# Side-chain replacements in an antibody against a glycosyl transferase family 28 domain protein

The target was a glycosyl transferase family 28 C-terminal domain-containing protein from Heteroscleromorpha, and the sequence used may be one domain of it. The site faced by the antibody Fv combined helices, a short strand and neighboring loops.

Target sequence: MSKKSVLVVVGTTKFEDLIKAVSEKRFQKLLFSKGYTHLNIQIGHGEYTPANSESGSGREEGLIVDWFRFKPTLASDMTEASLIISHGGSGTIFESLSLRKALIVVINETLMNNHQTELASRLAKDGHLVYTFSKSLYETIETLDPGTLKPYEQGQPSLFADHLDKLMGFNGDKTD

Starting antibody: VH: EVQLVESGGGLVQPKGSLKLSCAASGFTFSSSLMNWVRQAPGKGLEWVARIVNELNGLVTYYADSVKDRFTISRDDSQSMLYLQMNNLKTEDTAMYYCVRNPFKYWGQGTSVTVSS VL: DIQMTQSPASLSASVGETVTITCRASGNIKNYLAWFQQKQGKSPQLLVYNANILEDGVPSRFSGSGSGTQYSLKINSLQPEDFGSYYCQHYSTLPITFGGGTKLEIK

The predicted pose of the binder on its target:
Amino acid sequence: MSKKSVLVVVGTTKFEDLIKAVSEKRFQKLLFSKGYTHLNIQIGHGEYTPANSESGSGREEGLIVDWFRFKPTLASDMTEASLIISHGGSGTIFESLSLRKALIVVINETLMNNHQTELASRLAKDGHLVYTFSKSLYETIETLDPGTLKPYEQGQPSLFADHLDKLMGFNGDKTD
Amino acid sequence: EVQLVESGGGLVQPKGSLKLSCAASGFTFSSSLMNWVRQAPGKGLEWVARIVNELNGLVTYYADSVKDRFTISRDDSQSMLYLQMNNLKTEDTAMYYCVRNPFKYWGQGTSVTVSS
Amino acid sequence: DIQMTQSPASLSASVGETVTITCRASGNIKNYLAWFQQKQGKSPQLLVYNANILEDGVPSRFSGSGSGTQYSLKINSLQPEDFGSYYCQHYSTLPITFGGGTKLEIK
């Protein structure tokens, strides 16, 4: 009965495949059928714009859809979210897990960013998030439940320390 | 149309072994979480095991009643789910269902009877 | 582990009556609860998930309610095809557990 929101985060990137995937009526109907009431989409630098404030036609109520490019902070949006769907920027992953949020990371198959693939794979193997691709996002949501994910504890064996070590070797290969 | 078809059940003696299979079709199997659920004759439902997809590390979970005796596995390229059952006991006698998360999609089951 | 206590274990009712089946969880399951119908010789069929969301194709005479540790399935205006067994199931944590079942018989 209460608000149950999904937040889509792409940071400052352009991730058109993800934005198009979450904008499809079929996907939004799936979210509504799973009890979500709101879908908030960050489109970043993307050119594709989703339909705003769509009143979906569930039996009684529809999914409320909104989008934005950037905000000074996403802290309140992330705190409010029941589910975060992210492009996999390391800052977004870290904050989502620190807030103990259900997290799906969508990896853009066309990117040559092995660091994000490695981070997402390690965290997923330990049960802290689920990663997938835009073309598989529907089925990933359809199958997801809370018993699949383990809380991430700060101070766990240095998954983020290993990632931070790679970042500290700065060559400008990181986006977030 | 989603289909789950179990096979490999039968009559087996205590301490024996049996491998169940489930052929899946009509959905992207490699993106799904898969389970085995069983039902002893005239009894209720008992969750047995779950396996996460290959992309997310093939993580497995087991009910205490079958831990260390049963092994769930999958082949995402063939859309197959398996349950290797070892050291079988009479209390393992049940109909075994292949179940996709969410628990909307059930196979018709394959019967396992453990009897001397 | 969270255990589900389902009641009643059996129930007889006439066509057209309204019945309620209840489940109590041994801990808060945060509305991660499903209801299933199983007819003899068949696999279970999902009726309700997330405590109160009706699965597509399920008649509107079925409804789920509850929160925390207390949940109910209500069947209005019973039809002959509603007889069978009913199970609740939580999926808030592992292991997933089911209630003991309710056998519904139509007079």
């Amino acid at each position: 009965m209460s608000k149950k929101s999904v937040l889509v985060v792409v940071g400052t990137t352009k991730f058109e495949d993800l934005i198009k995937a979450v904008s499809e009526k079929r996907f939004q109907k799936l979210l509504f059928s799973k009890g979500y009431t709101h879908l908030n989409i960050q489109i970043g630098h993307g050119e594709y714009t989703p339909a705003n404030s769509e009143s979906g036609s569930g039996r009684e109520e529809g999914l409320i859809v909104d989008w934005f490019r950037f905000k000074p902070t996403l802290a309140s949006d992330m705190t409010e979210a029941s589910l975060i769907i992210s492009h996999g920027g390391s800052g977004t992953i870290f904050e989502s897990l620190s807030l103990r949020k259900a997290l799906i990371v969508v990896i853009n198959e066309t990117l040559m960013n092995n660091h994000q693939t490695e981070l997402a794979s390690r965290l997923a193997k330990d049960g802290h998030l689920v990663y997938t691709f835009s073309k598989s996002l529907y089925e990933t949501i359809e199958t997801l439940d809370p018993g699949t994910l383990k809380p991430y504890e700060q101070g766990q064996p240095s998954l983020f320390a290993d990632h931070l070590d790679k970042l500290m070797g700065f060559n400008g290969d990181k986006t977030d | 149309e989603v289909q789950l078809v179990e096979s490999g059940g039968g009559l087996v003696q205590p301490k024996g072994s049996l491998k169940l299979s489930c052929a899946a079709s009509g959905f992207t199997f490699s993106s799904s979480l898969m389970n085995w659920v069983r039902q002893a004759p005239g009894k209720g439902l008992e969750w047995v095991a779950r396996i996460v997809n290959e992309l997310n590390g093939l993580v497995t979970y087991y009910a205490d009643s079958v831990k260390d005796r049963f092994t769930i596995s999958r082949d995402d390229s063939q859309s197959m789910l398996y349950l290797q059952m070892n050291n079988l006991k009479t209390e393992d006698t049940a109909m075994y269902y292949c179940v996709r998360n969410p628990f909307k999609y059930w196979g018709q089951g394959t019967s396992v009877t453990v009897s001397s | 582990d969270i255990q589900m206590t389902q009641s009643p274990a059996s129930l007889s009712a006439s066509v057209g009556e309204t019945v309620t089946i209840t489940c109590r969880a041994s801990g808060n399951i945060k509305n991660y609860l499903a209801w299933f119908q199983q007819k003899q010789g068949k696999s279970p069929q999902l009726l309700v998930y997330n405590a109160n969301i009706l699965e597509d194709g399920v008649p509107s005479r079925f409804s789920g309610s509850g929160s925390g540790t207390q949940y109910s399935l209500k069947i209005n205006s019973l039809q002959p095809e509603d007889f069978g067994s009913y199970y609740c199931q939580h999926y808030s944590t592992l292991p997933i557990t089911f209630g003991g079942g309710t056998k519904l018989e139509i007079k």

All structures and outcomes here were computed, so each verdict reflects a prediction and none a measured affinity. Numbering runs sequentially along each chain, and antibody residues are marked VH or VL. Each trial was compared with the baseline, the best design up to that point.

## 1. VL L94Y

VL L94, in CDR-L3, only grazed target G147. With tyrosine there, the design came out far behind in the prediction. It could not be placed reliably on the target, so the cause was uncertain, though the larger ring may have lacked room.

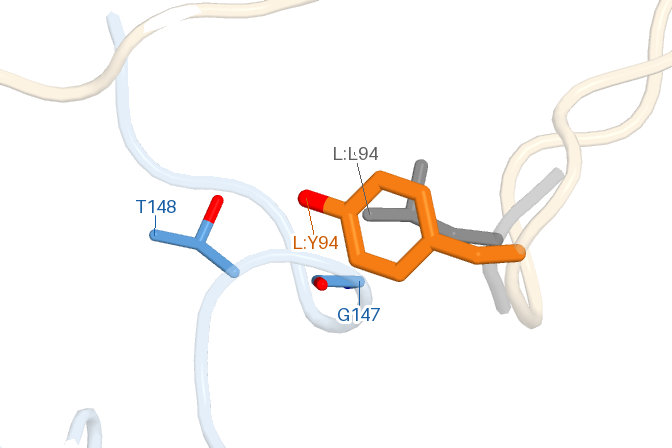
VL L94Y overlaid on the baseline pose, with the old side chain gray, the new one orange, and target G147 and T148 blue. Only one of the repeated predictions is pictured each time, with dashes for its possible hydrogen bonds; the text goes by what most predictions agree on, which may be fewer bonds.

## 2. VH R100N

In CDR-H3, VH R100 lay against target E142 and formed a salt bridge with it. The asparagine variant fell far behind, with no dependable model of the complex. Short and neutral, asparagine presumably could not stand in for the charge pair.

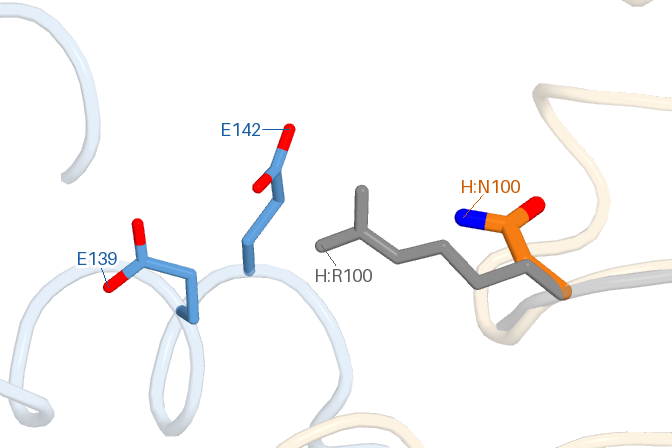
VH R100N overlaid on the baseline pose, beside target E139 and E142.

## 3. VL N50S

VL N50, in CDR-L2, hydrogen-bonded to the backbone of target K34. Serine came out behind in the prediction. It hardly reached K34, and the backbone hydrogen bonds from VH L33 and VH N101 to target T143 also disappeared. Serine was probably too short to keep the original bond, which may have let the antibody shift.

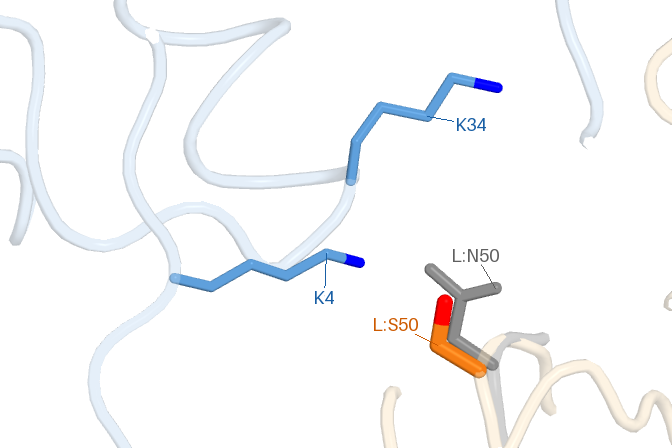
VL N50S with target K4 and K34.

## 4. VH R50H

VH R50, in CDR-H2, made a salt bridge with target D145 and a hydrogen bond to target T148. The prediction put histidine far behind and gave no trustworthy pose. Histidine is shorter than arginine and mostly uncharged at neutral pH, so it likely served both partners poorly.

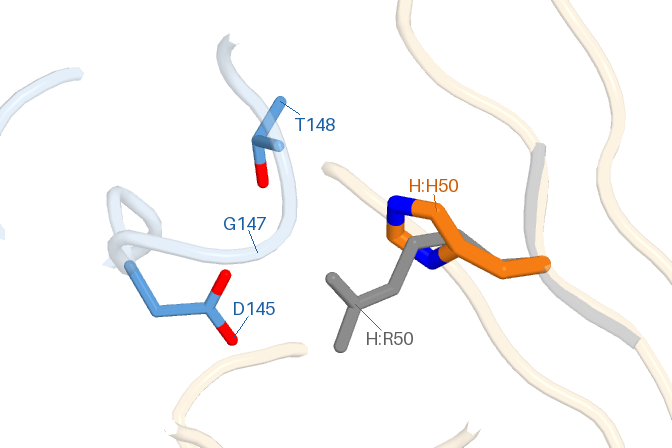
VH R50H overlaid on the baseline pose, near target D145, G147 and T148.

## 5. VL I53L

VL I53, in CDR-L2, brushed target S33, K34 and G35. Leucine came out ahead in the prediction and entered the baseline.

It packed against K34, perhaps because branching farther from the backbone suited the lysine's hydrocarbon stem. Elsewhere, VH V59 gained contact with target K125, while packing was lost between VH L33 and target T148, VH R100 and target E142, and VL Y49 and target S33. The benefit may therefore have involved a wider adjustment.

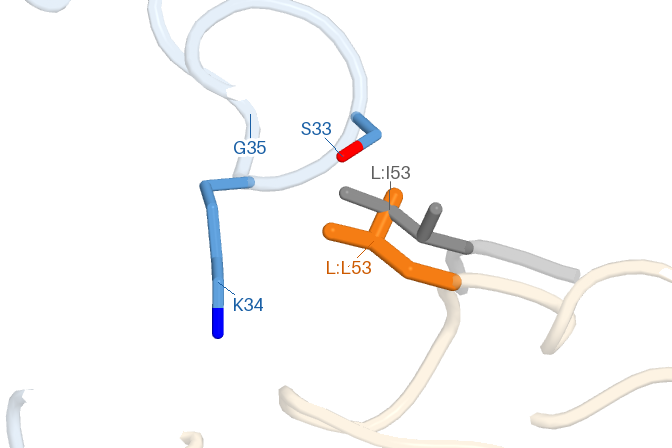
VL I53L with target S33, K34 and G35.

## 6. VL L94Y

The tyrosine replacement was tried on the updated baseline, where VL L94 rested against target T148. It again finished far behind, without a reliable placement. The same result in two backgrounds suggested that tyrosine itself fitted this position poorly.

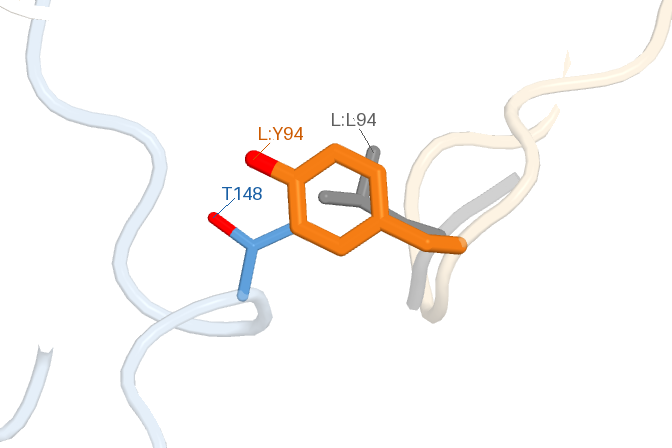
VL L94Y overlaid on the baseline pose, next to target T148.

## 7. VL T93G

VL T93, in CDR-L3, had only marginal contact with target T148. Glycine moved the design ahead in the prediction and was kept. It merely skimmed target G147 and T148, so the contacts did not explain the gain. Removing the side chain may have given the loop more freedom to settle.

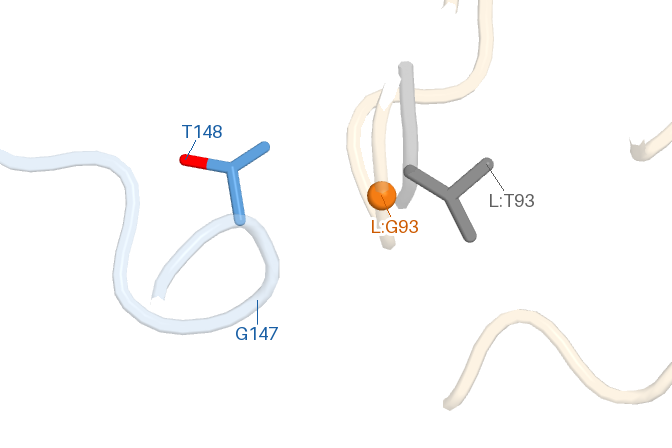
VL T93G with target G147 and T148.

## 8. VL Y49V

In this baseline, framework residue VL Y49 lay against target S33 and hydrogen-bonded to its backbone. Valine came out about level, and tyrosine stayed. The smaller side chain lost the bond and scarcely met S33, suggesting that this interaction contributed little.

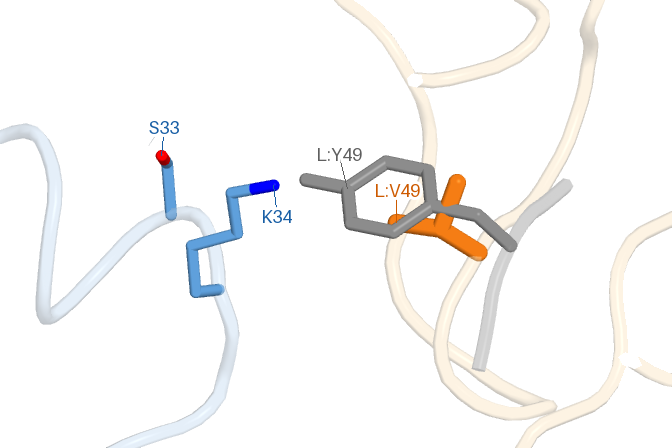
VL Y49V with target S33 and K34.

## 9. VH V59F

VH V59, in CDR-H2, sat against target K125. Phenylalanine left the design far behind in the prediction.

The ring contacted target K125 and D126, and VH S31 gained a hydrogen bond to target S136. However, VH R50 lost its hydrogen bond to target T148, and VH N56 lost its packing against target A124. The added bulk may have displaced interactions worth more than those it created.

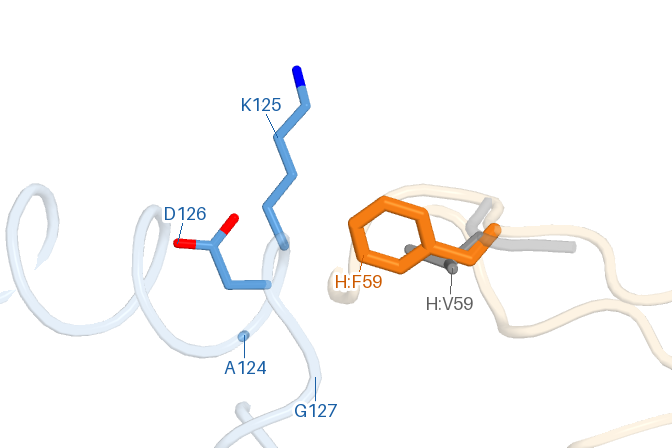
VH V59F with target A124, K125, D126 and G127.

## 10. VH R100Y

VH R100 still formed its salt bridge with target E142. Tyrosine came out far behind, and no convincing complex emerged. Since a small neutral residue and a large one had both fared badly, the positive charge was probably what mattered.

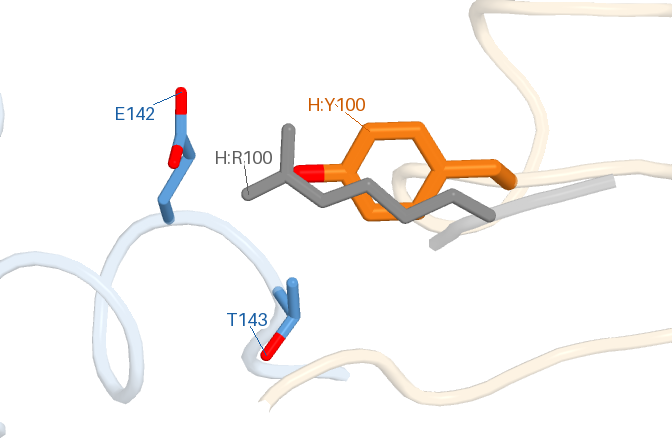
VH R100Y with target E142 and T143.

## 11. VH S31L

VH S31, in CDR-H1, made glancing contact with target S136, E139 and T143. The prediction placed leucine ahead, and it was carried forward.

Leucine packed against S136 and E139, although VH N101 lost its packing against T143. The longer side chain plausibly filled a gap along this helical surface, where even polar residues offer carbon atoms for nonpolar contact.

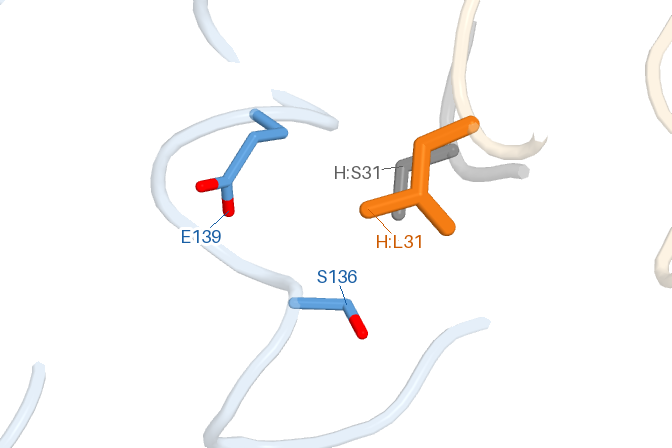
VH S31L with target S136 and E139.

## 12. VH T28V

VH T28, also in CDR-H1, by now only just reached target E139. Valine finished roughly even with the baseline and was not adopted. Exchanging a hydroxyl for a methyl gave closer packing against E139, apparently of little value.

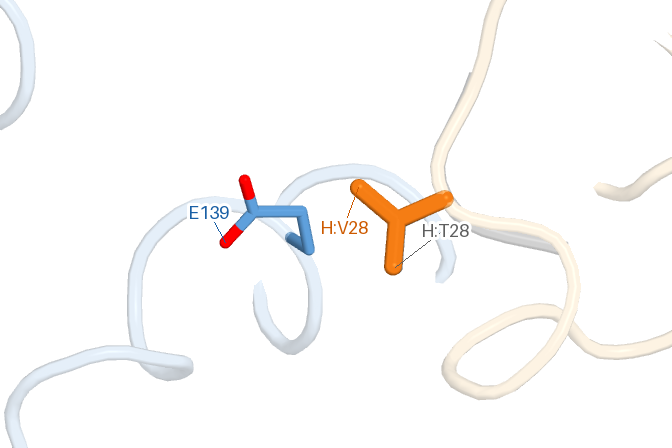
VH T28V with target E139.

## 13. VH L33I

VH L33, in CDR-H1, hydrogen-bonded through its backbone to target T143. Isoleucine came out neither ahead nor behind, so leucine remained.

Isoleucine kept the bond, which needs no particular side chain, and added packing against T143. VH N101 gained a hydrogen bond to target D145, while VH R50 lost its bond to target T148 and VH N56 its packing against target Y131. These changes may have cancelled out.

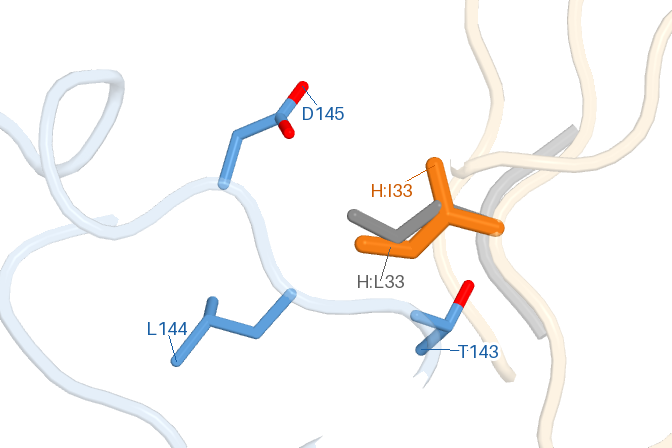
VH L33I with target T143, L144 and D145.

## 14. VH L55D

VH L55, in CDR-H2, lay across target Y131, T132 and F133. Aspartate dropped the design far behind in the prediction and left its position on the target unresolved. Burying a charge against this largely aromatic patch would likely cost favorable interactions with water and return little.

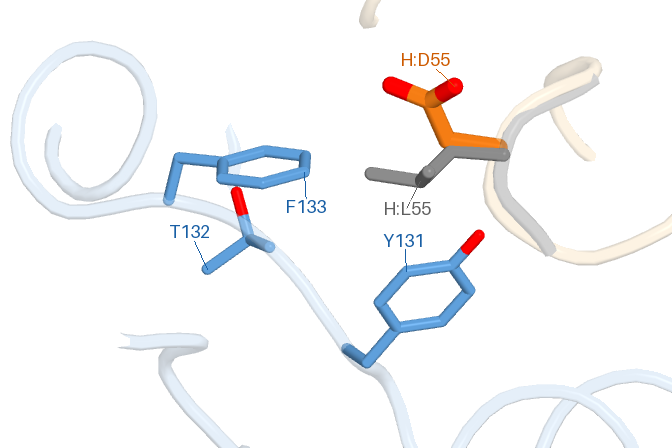
VH L55D with target Y131, T132 and F133.

## 15. VL L53N

VL L53 was packed against target K34. The asparagine variant came out behind, and leucine was retained. Asparagine made only faint contact with target F32, S33, K34 and G35. Together with the earlier isoleucine result, this suggested that both leucine's shape and its nonpolar character counted.

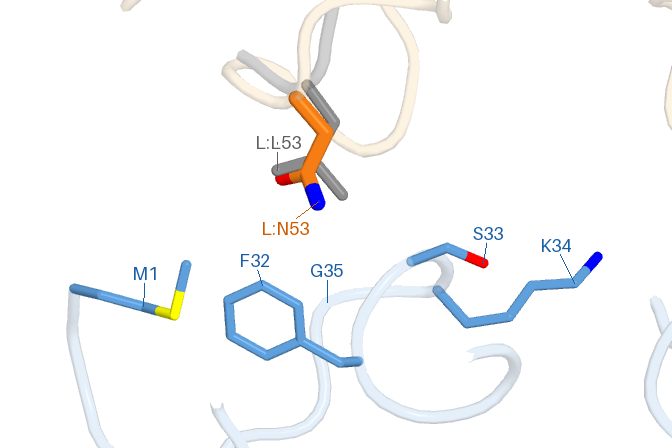
VL L53N with target F32, S33, K34 and G35.

## 16. VL Y91F

VL Y91, in CDR-L3, leaned on target D145. Phenylalanine ended about level in the prediction and was not taken up. Its ring kept the contact, so the hydroxyl seemed dispensable. VL Y49 also lost its hydrogen bond to the backbone of target S33, again at no evident cost.

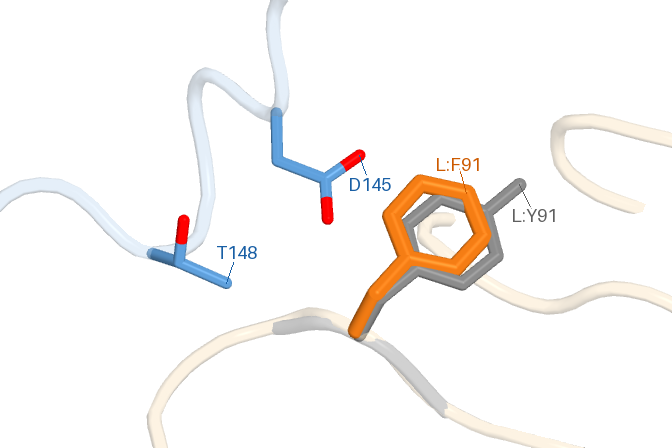
VL Y91F with target D145 and T148.

## 17. VH L55G

This replacement removed the VH L55 side chain that covered target Y131, T132 and F133. Glycine came out behind in the prediction, and the baseline stood.

Its backbone hydrogen-bonded to Y131. VH L33 gained packing against target T143 and VH N101 a hydrogen bond to target D145, while VL L53 lost its packing against target K34. The gains apparently did not repay the lost nonpolar contact. Aspartate's larger setback suggested that adding a charge here cost more than leaving a gap.

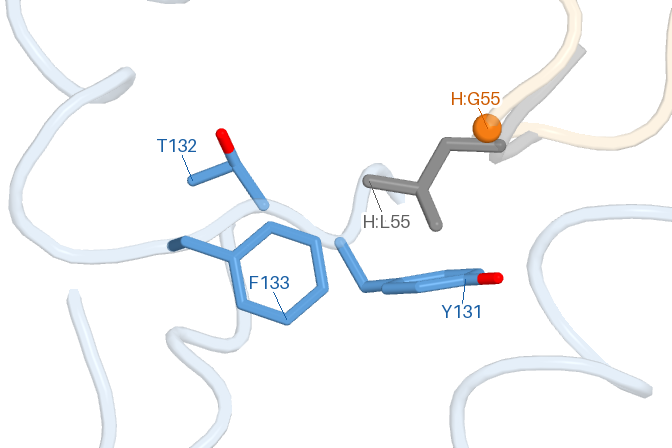
VH L55G with target Y131, T132 and F133.

## The resulting design

The best design combined VL I53L, VL T93G and VH S31L. It came out far ahead of the starting antibody in the prediction, with a confidently modelled interface.

Final antibody: VH: EVQLVESGGGLVQPKGSLKLSCAASGFTFSLSLMNWVRQAPGKGLEWVARIVNELNGLVTYYADSVKDRFTISRDDSQSMLYLQMNNLKTEDTAMYYCVRNPFKYWGQGTSVTVSS VL: DIQMTQSPASLSASVGETVTITCRASGNIKNYLAWFQQKQGKSPQLLVYNANLLEDGVPSRFSGSGSGTQYSLKINSLQPEDFGSYYCQHYSGLPITFGGGTKLEIK

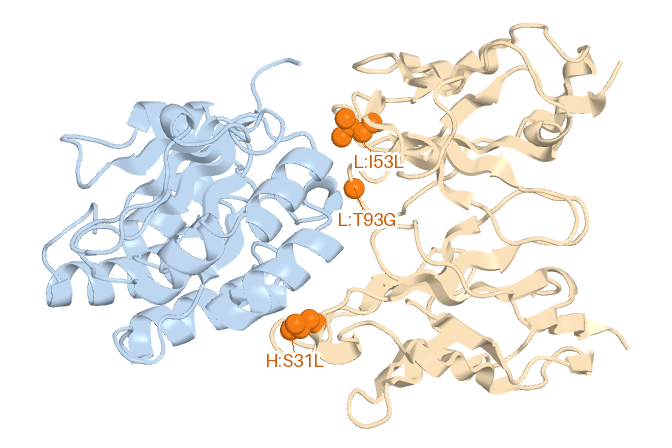
The final complex, with the target pale blue, the antibody pale orange and side chains that differ from the start as orange spheres.

## What this target wants from a binder

The predictions favored arginines at VH 50 and VH 100, paired with target D145 and E142 respectively. They also preferred asparagine to serine at VL 50, where it reached the backbone of target K34. In the final model, VH N56 hydrogen-bonded to the backbone of target Y131 and VH N101 to target T143, though neither asparagine was tested by replacement.

Around these polar contacts, the predictions favored medium-sized aliphatic side chains: leucine at VH 55 against target Y131 to F133, at VH 31 against target S136 and E139, at VL 53 against target K34 and at VL 94 against target T148, plus valine at VH 59 against target K125. Glycine was preferred at VL 93, and in the final model its backbone hydrogen-bonded to that of target G147. VH 28, VH 33, VL 49 and VL 91 each tolerated the one nonpolar alternative tried, without gain.

The changes to avoid, as far as the predictions went, were removing either arginine, putting a bulky aromatic ring at VH 59 or VL 94, giving VH 55 a negative charge or no side chain, and making VL 53 polar.